# Substitutions in an antibody Fv directed at an XRE family regulator

The target was a bacterial transcriptional regulator of the XRE family: MGLDMSSFGGAVASARKDKGMSQKELAAKIVKEDGQPITPQYLNDIEHDRRSPSSDHMIRQFIKVLEIKEEGVLYGLSGVLPEQDQKLVRRATPEKVDAAYVAFRKALKE

The starting binder was an antibody Fv: VH: QVQLVQSGAEVKKPGASVKVSCKASGYTFTNLNIHWVRQAPGQGLEWMGYIIIRKRLTKYNEKFKGKATMTSDTSASTAYMELSSLRSDDTAVYYCARDSEGSTALAYWGQGTTVTVSS VL: DIVMTQSPSTLSASVGDRVTITCKASQSVEDNLAWYQQKPGKAPKLLISDTSKLQSGVPSRFSGSGSGTEFTLTISSLQPDDFATYFCQQSYSLTLTFGQGTKLEIK

The two are predicted to dock like this:
């Protein structure tokens, strides 16, 4: 069974169902930056695309718990840049960042 | 420190429109939804809807469809709510509020914008 | 819409009193209930999320309990700063709804 690639929420929901997990079980394993777990209703909102994933930290936990192999696609669907890539962007020249985005778009078109 | 700062009070005539702004700071603006809540004089709180900033998608309380339009400008970290075809019963304080991270409560609120609709 | 009904609508109490405000939902909202405090001319302030989770900076004299359809906010020893209007709010459904409010006044 492949991931639902229509949205971030769809991918999470399909991966969760493929692992036979309830929303309550998954929510208990995803923690905020303060260490407290997210609520099942918050997860339900994420899965139905009513809320965006709030950070790279949260997305990494979804990937780990759900054993998602398609990490690049999941980050793309989320609109969040992985933390390591955010660090690269902050330290690079504007010209280098622009060139990287041009290359990225070119690679995806071809 | 999370802050939501709203535009100032407005006095309008019936039939006019008004656009209230809500400037966010202290967090990444696209990470969390912005809700709008109204409070008529001497009344309770009424949820109007939210905008999913990252997707620029809105969900309205059915009562306010056609009355309210919620938008955002990510370059300015600002959410907007426009009320059209104003009537005297649209007189209220309008609040913007941000989602909690990881729960469904409204963690942070703007100071409110009083909109007065009178002849 | 899920109707949230608070009781009492107005409560008179003295400093040091223990006060309890009740919120009933027209159907189960599970644990998706929040409590807000609002002072005149000010925005609501979140006190408690998820039925009983006290927010950072909120005094420990505030507590929340309940589940499903019936919830309580308790202030164990009322302080002068606590005279305000209190609202419950459910976030189980797509349309968020608030209780009508409970005004806590000085006796």
């Amino acid at each position: 069974m492949g991931l639902d690639m229509s949205s971030f929420g769809g991918a999470v929901a399909s991966a969760r169902k493929d692992k036979g997990m309830s929303q309550k079980e998954l929510a208990a394993k995803i923690v905020k930056e303060d260490g407290q777990p997210i609520t099942p209703q918050y997860l339900n909102d994420i899965e139905h695309d009513r809320r965006s994933p709030s950070s790279d930290h949260m997305i990494r936990q979804f990937i780990k718990v759900l054993e998602i192999k398609e990490e690049g696609v999941l980050y793309g669907l989320s609109g969040v840049l992985p933390e390591q890539d955010q660090k690269l962007v902050r330290r690079a020249t504007p010209e280098k960042v622009d060139a990287a985005y041009v290359a990225f778009r070119k690679a995806l078109k071809e | 420190q999370v802050q939501l700062v709203q535009s100032g009070a407005e006095v309008k005539k019936p039939g006019a429109s008004v656009k209230v702004s809500c400037k966010a700071s202290g967090y990444t603006f696209t990470n969390l939804n912005i809700h709008w809540v109204r409070q008529a004089p001497g009344q309770g709180l009424e949820w109007m809807g939210y905008i999913i900033i990252r997707k620029r998608l809105t969900k309205y309380n059915e009562k306010f469809k056609g009355k309210a339009t919620m938008t955002s400008d990510t370059s300015a970290s600002t959410a907007y709510m426009e009320l059209s075809s104003l009537r005297s019963d649209d007189t209220a304080v309008y609040y913007c509020a941000r989602d909690s991270e990881g729960s469904t409560a409204l963690a942070y609120w703007g100071q409110g914008t009083t909109v007065t609709v009178s002849s | 819409d899920i109707v949230m009904t608070q009781s009492p609508s107005t409560l008179s109490a003295s400093v040091g009193d223990r006060v309890t405000i009740t919120c009933k939902a027209s159907q189960s909202v599970e644990d998706n209930l929040a409590w807000y405090q609002q002072k005149p001319g000010k925005a609501p302030k979140l006190l408690i999320s998820d039925t009983s989770k006290l927010q950072s900076g909120v005094p420990s004299r505030f507590s929340g309990s309940g589940s499903g359809t019936e919830f309580t906010l308790t202030i164990s020893s009322l302080q002068p700063d606590d005279f305000a209007t209190y609202f419950c709010q459910q976030s189980y459904s797509l349309t968020l709804t608030f209780g009508q409010g409970t005004k806590l006044e000085i006796k």

Binder residues carry the prefix H: (heavy chain) or L: (light chain), and target residues carry none. Numbering runs sequentially along each chain. All structures and binding outcomes described here were computed, not measured.

The site consisted mostly of loops, with a few helical residues such as Gln41 and Ser78. Its center was the stretch from Asp49 to Ser54, where H:Lys55 formed a salt bridge with Asp49 and H:Asp99 formed another with Arg51. The starting Fv served as the first running best.

## Mutant 1: H:S103N

Here H:S103N was examined, and predicted binding was greatly diminished by it. In CDR-H3, H:Ser103 had only grazed Thr39, Tyr42 and Arg51. The mutant could not be placed reliably on the target, a result those faint contacts did not explain. Serine was retained.

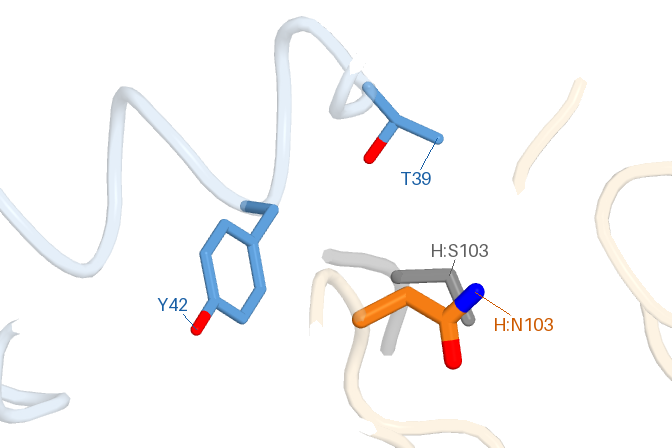
H:S103N laid onto the earlier pose near Thr39 and Tyr42, with the old side chain gray, the new one orange and target residues blue. These views use one predicted model apiece and draw its polar contacts as dashes; the discussion ignores those that don't recur across predictions.

## Mutant 2: H:G102Y

With H:G102Y in place, the Fv was predicted to bind far worse. H:Gly102 in CDR-H3 had made a backbone-to-backbone hydrogen bond with Thr39, whereas the mutant had no dependable binding mode. So close an approach of two main chains may leave little room for an aromatic ring. Glycine stayed.

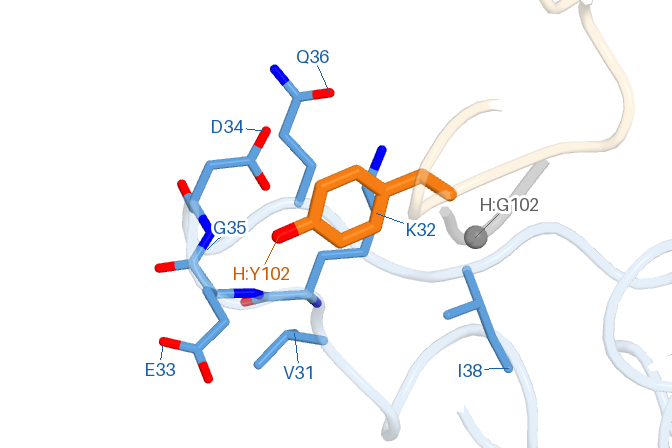
H:G102Y laid onto the earlier pose, beside target residues Val31 to Gln36 and Ile38.

## Mutant 3: H:S100Y

Next came H:S100Y, which sharply worsened modelled binding. H:Ser100 in CDR-H3 had lain lightly against Tyr42 and Arg51. With tyrosine the complex became uncertain, perhaps because the loop could not accommodate the bulk, and the substitution was dropped.

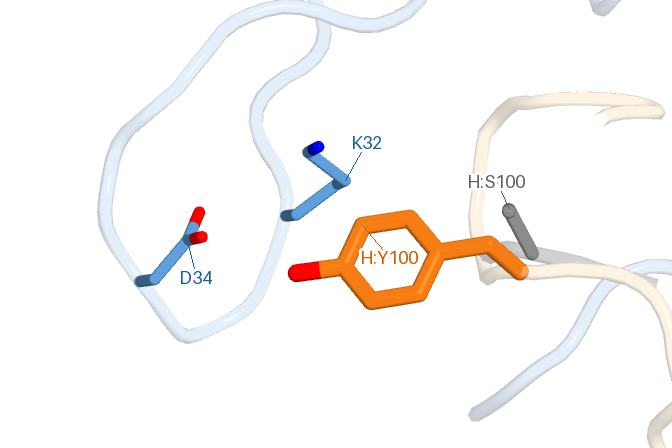
H:S100Y laid onto the earlier pose, with target Lys32 and Asp34.

## Mutant 4: H:E101Y

H:E101Y seemed to diminish predicted affinity severely. H:Glu101 in CDR-H3 had rested against Ser54 and hydrogen-bonded to it. No credible pose emerged with tyrosine, whose rigid ring probably could not reproduce the fit of a flexible, charged side chain. Glutamate was kept.

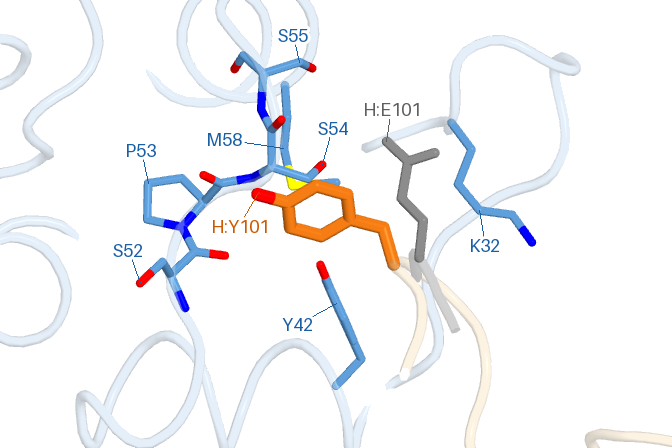
H:E101Y laid onto the earlier pose, with target Lys32, Tyr42, Ser52 to Ser55 and Met58.

## Mutant 5: H:R54L

The H:R54L mutant's computed affinity was far lower than that of the running best. From CDR-H2, H:Arg54 had contacted Ser52 and Gly79 and hydrogen-bonded to the backbone of Pro53 and Ser78. Leucine's side chain is shorter and cannot donate hydrogen bonds, which may be why the mutant found no reliable placement. Arginine remained.

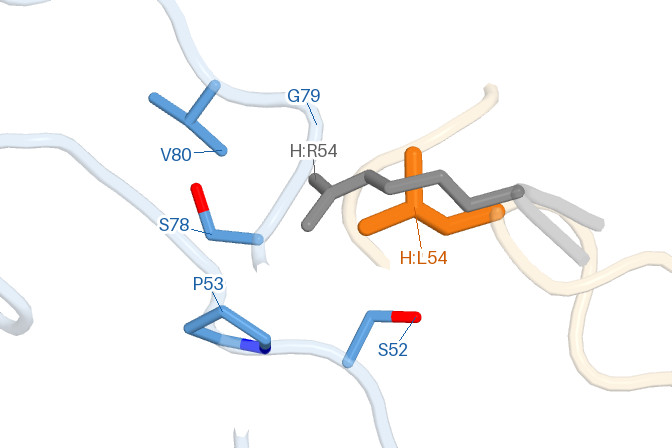
H:R54L laid onto the earlier pose, with target Ser52, Pro53 and Ser78 to Val80.

## Mutant 6: H:Y50Q

For H:Y50Q, predicted binding deteriorated greatly relative to the running best. H:Tyr50 in CDR-H2 had only brushed Arg50, yet glutamine left the pose unresolved. The ring may have supported the surrounding binder loops, since its direct contact seemed too small to explain the loss. The mutant was discarded.

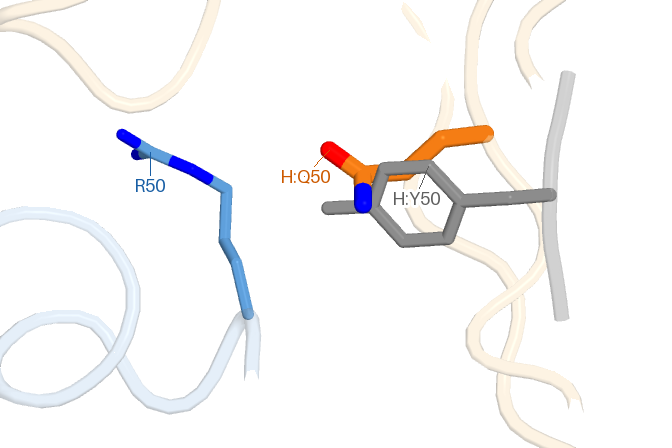
H:Y50Q beside target Arg50.

## Mutant 7: L:L94T

When L:L94T was examined, predicted binding was enhanced. This CDR-L3 position lay against Arg50 as either leucine or threonine, so the contacts alone did not explain the gain. A smaller, polar side chain may be a better neighbor for a charged arginine. The mutant became the running best.

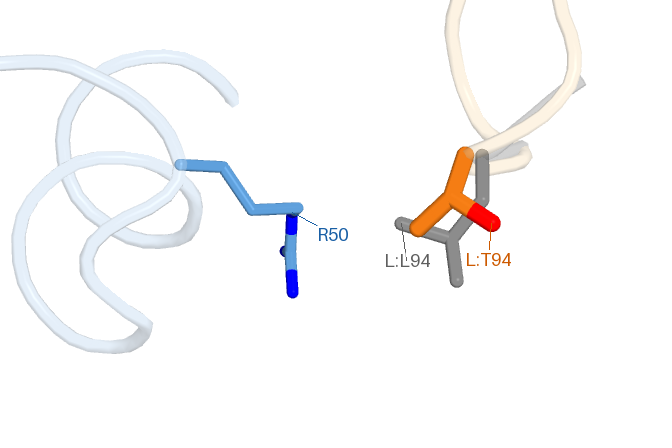
L:L94T beside target Arg50.

## Mutant 8: H:D99E

With H:D99E in place, the Fv was expected to bind far worse. H:Asp99 in CDR-H3 had formed the salt bridge with Arg51. Glutamate preserved the charge but yielded no trustworthy complex, suggesting that one extra methylene upset the geometry of the pair. Aspartate was retained.

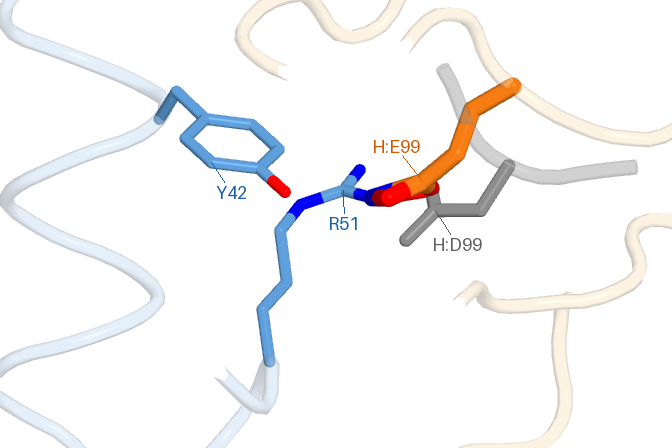
H:D99E with target Tyr42 and Arg51.

## Mutant 9: H:L32F

Next came H:L32F, which improved modelled binding. In CDR-H1, H:Leu32 had scarcely reached Tyr42 and Ser54, whereas phenylalanine settled against Ser54. The fuller packing apparently outweighed the loss of the hydrogen bond from H:Arg54 to the Pro53 backbone. H:L32F joined L:L94T in the running best.

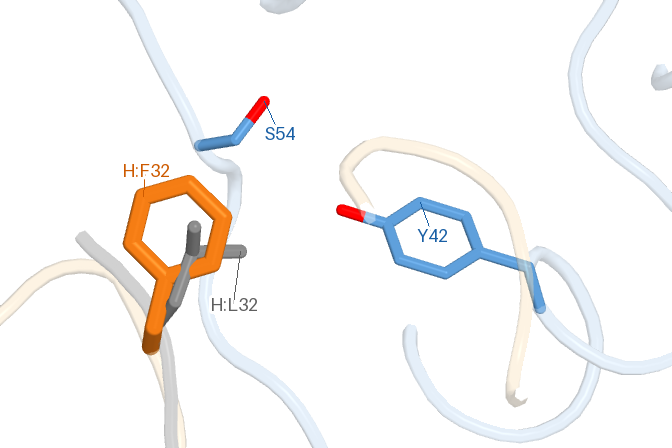
H:L32F with target Tyr42 and Ser54.

## Mutant 10: H:R54N

H:R54N seemed to diminish predicted affinity. Arginine had hydrogen-bonded to the Ser78 backbone and lain against Gly79, while asparagine bonded to Ser52 instead. The short amide presumably could not reach the farther segment, and its new bond did not compensate. It was not carried forward.

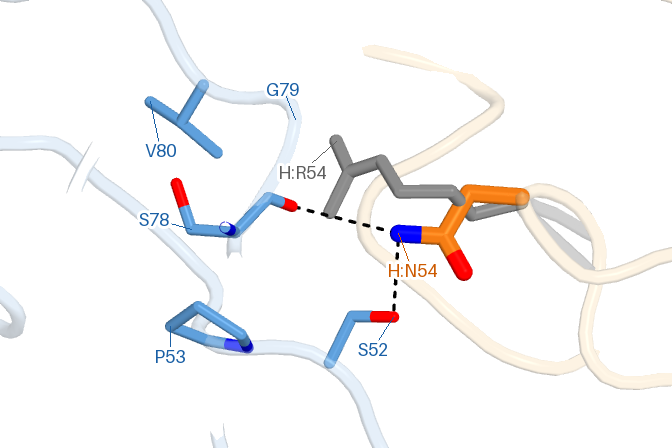
H:R54N with target Ser52, Pro53 and Ser78 to Val80.

## Mutant 11: H:S103N

Made this time in the L:L94T/H:L32F background, the H:S103N mutant had a higher computed affinity than the running best. Like serine, asparagine only skimmed Thr39, Tyr42 and Arg51. Nearby, however, H:Ser100 gained a backbone hydrogen bond to Arg51, while H:Thr104 lost its packing against that residue.

Asparagine may therefore have acted indirectly, by adjusting CDR-H3. The contrast with mutant 1 showed that a substitution's predicted effect can reverse when other positions change. L:L94T/H:L32F/H:S103N became the running best.

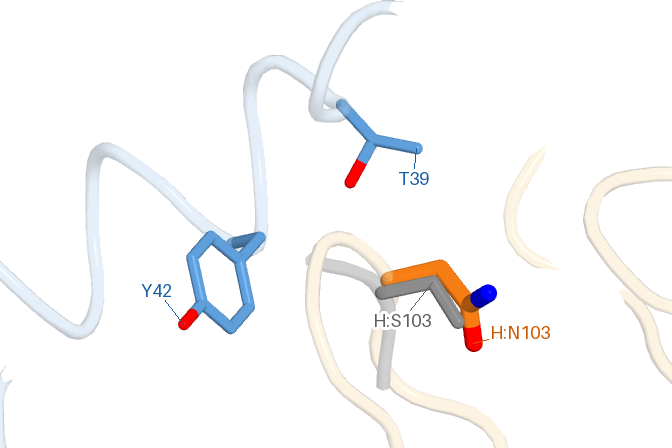
H:S103N with target Thr39 and Tyr42.

## Mutant 12: H:I52N

For H:I52N, predicted binding remained about the same. H:Ile52 in CDR-H2 had leaned on Arg50, whereas asparagine hydrogen-bonded to the Arg50 backbone and to Ser52. H:Arg54 also gained contact with Ser52, but the salt bridge from H:Lys55 to Asp49 gave way to simple packing. Gains and losses apparently cancelled, and isoleucine stayed.

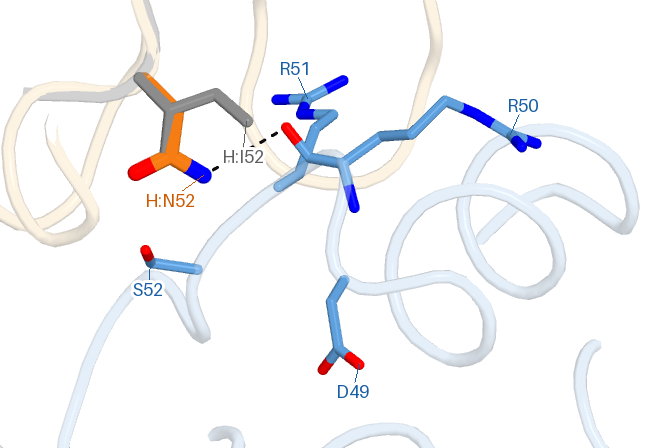
H:I52N with target Asp49, Arg50, Arg51 and Ser52.

## Mutant 13: H:R54Q

When H:R54Q was examined, predicted binding was greatly diminished. In the running best, arginine lay against Gly79 and hydrogen-bonded to the backbone of both Ser78 and Gly79. Glutamine merely grazed Ser52, and the salt bridge between H:Lys55 and Asp49 also disappeared. As with leucine and asparagine, the likely deficit was arginine's combination of reach and hydrogen-bond donors. Arginine was kept.

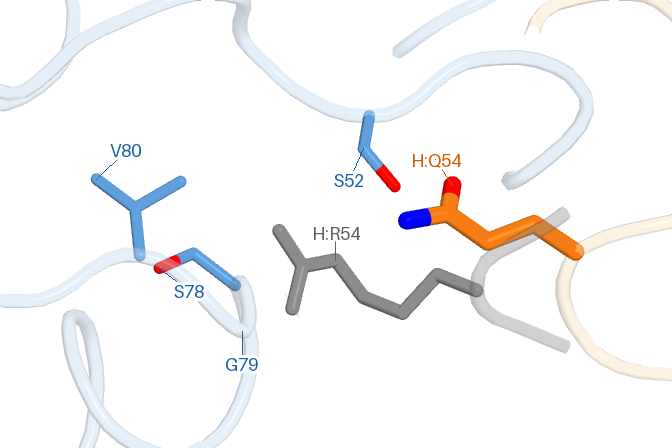
H:R54Q with target Ser52 and Ser78 to Val80.

## Mutant 14: L:N32L

With L:N32L in place, the Fv was predicted to bind far worse. L:Asn32 in CDR-L1 had rested against Gln41, and the mutant gave no convincing pose. Because leucine is similar in size, the loss of polarity beside the glutamine was a plausible cause. Asparagine remained.

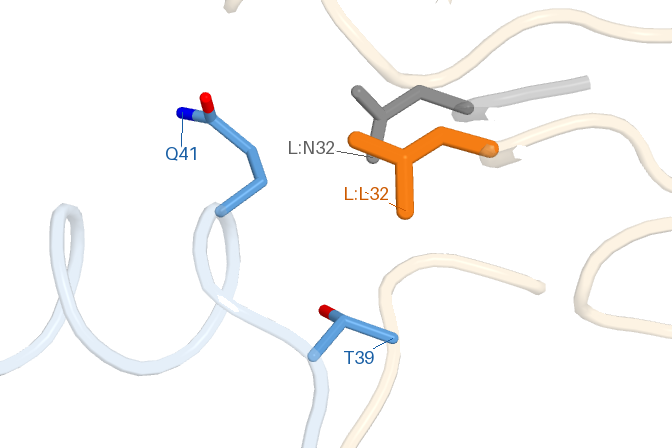
L:N32L with target Thr39 and Gln41.

## Mutant 15: H:T104V

Next came H:T104V, which worsened modelled binding. H:Thr104 in CDR-H3 had contacted Gln41, and valine kept that contact while adding one with Arg51. The two side chains have nearly the same shape, so the hydroxyl probably suited these polar surroundings better than a methyl group did. Threonine was retained.

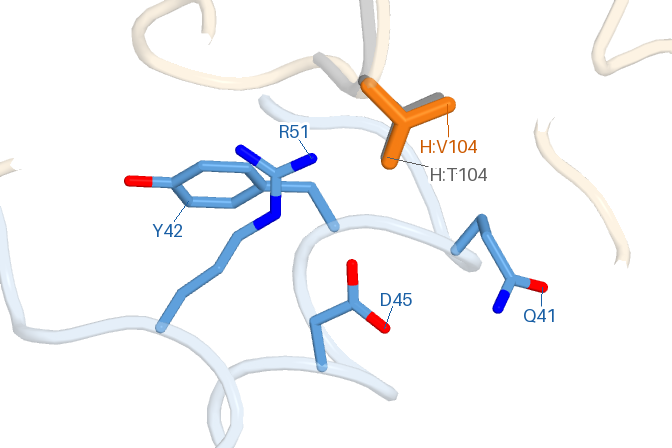
H:T104V with target Gln41, Tyr42, Asp45 and Arg51.

## The L:L94T/H:L32F/H:S103N design

The best design overall was mutant 11, predicted to bind far better than the starting Fv: VH: QVQLVQSGAEVKKPGASVKVSCKASGYTFTNFNIHWVRQAPGQGLEWMGYIIIRKRLTKYNEKFKGKATMTSDTSASTAYMELSSLRSDDTAVYYCARDSEGNTALAYWGQGTTVTVSS VL: DIVMTQSPSTLSASVGDRVTITCKASQSVEDNLAWYQQKPGKAPKLLISDTSKLQSGVPSRFSGSGSGTEFTLTISSLQPDDFATYFCQQSYSTTLTFGQGTKLEIK

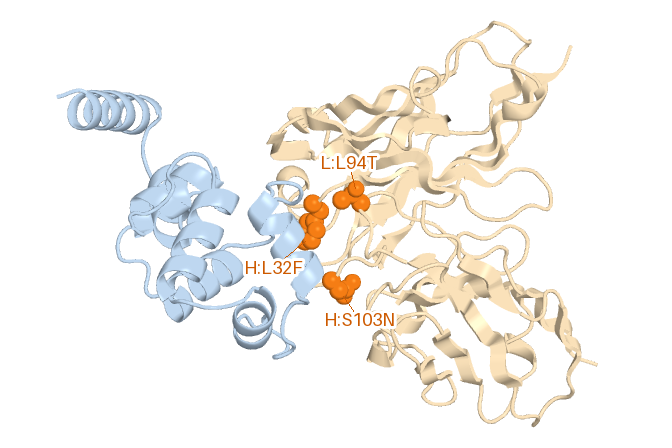
The whole final complex, with the target pale blue, the binder pale orange and side chains that differ from the start as orange spheres.

## What the target wants from a binder

The predictions favored a largely polar interface around Asp49 to Ser54. Charge pairing came from a short acid at H:Asp99, facing Arg51, and a base at H:Lys55, facing Asp49. The target's backbone was also an important partner: the long side chain of H:Arg54 reached it at Ser78 and Gly79, H:Asn31 at Ser54, H:Asn33 at Arg50, and the main chain of H:Gly102 at Thr39.

Around Ser54, the preferred residues were aromatic H:Phe32 and acidic H:Glu101. Small polar side chains were favored at L:Thr94, beside Arg50, and at L:Asn32 and H:Thr104, beside Gln41. H:Asn103 helped only in the background carrying the other two substitutions, while H:Ile52 could be exchanged for asparagine with little predicted effect.

The predictions disfavored tyrosine at heavy-chain positions 100 to 102, lengthening H:Asp99, shortening H:Arg54, replacing H:Tyr50 with glutamine, and placing hydrophobic side chains against Gln41.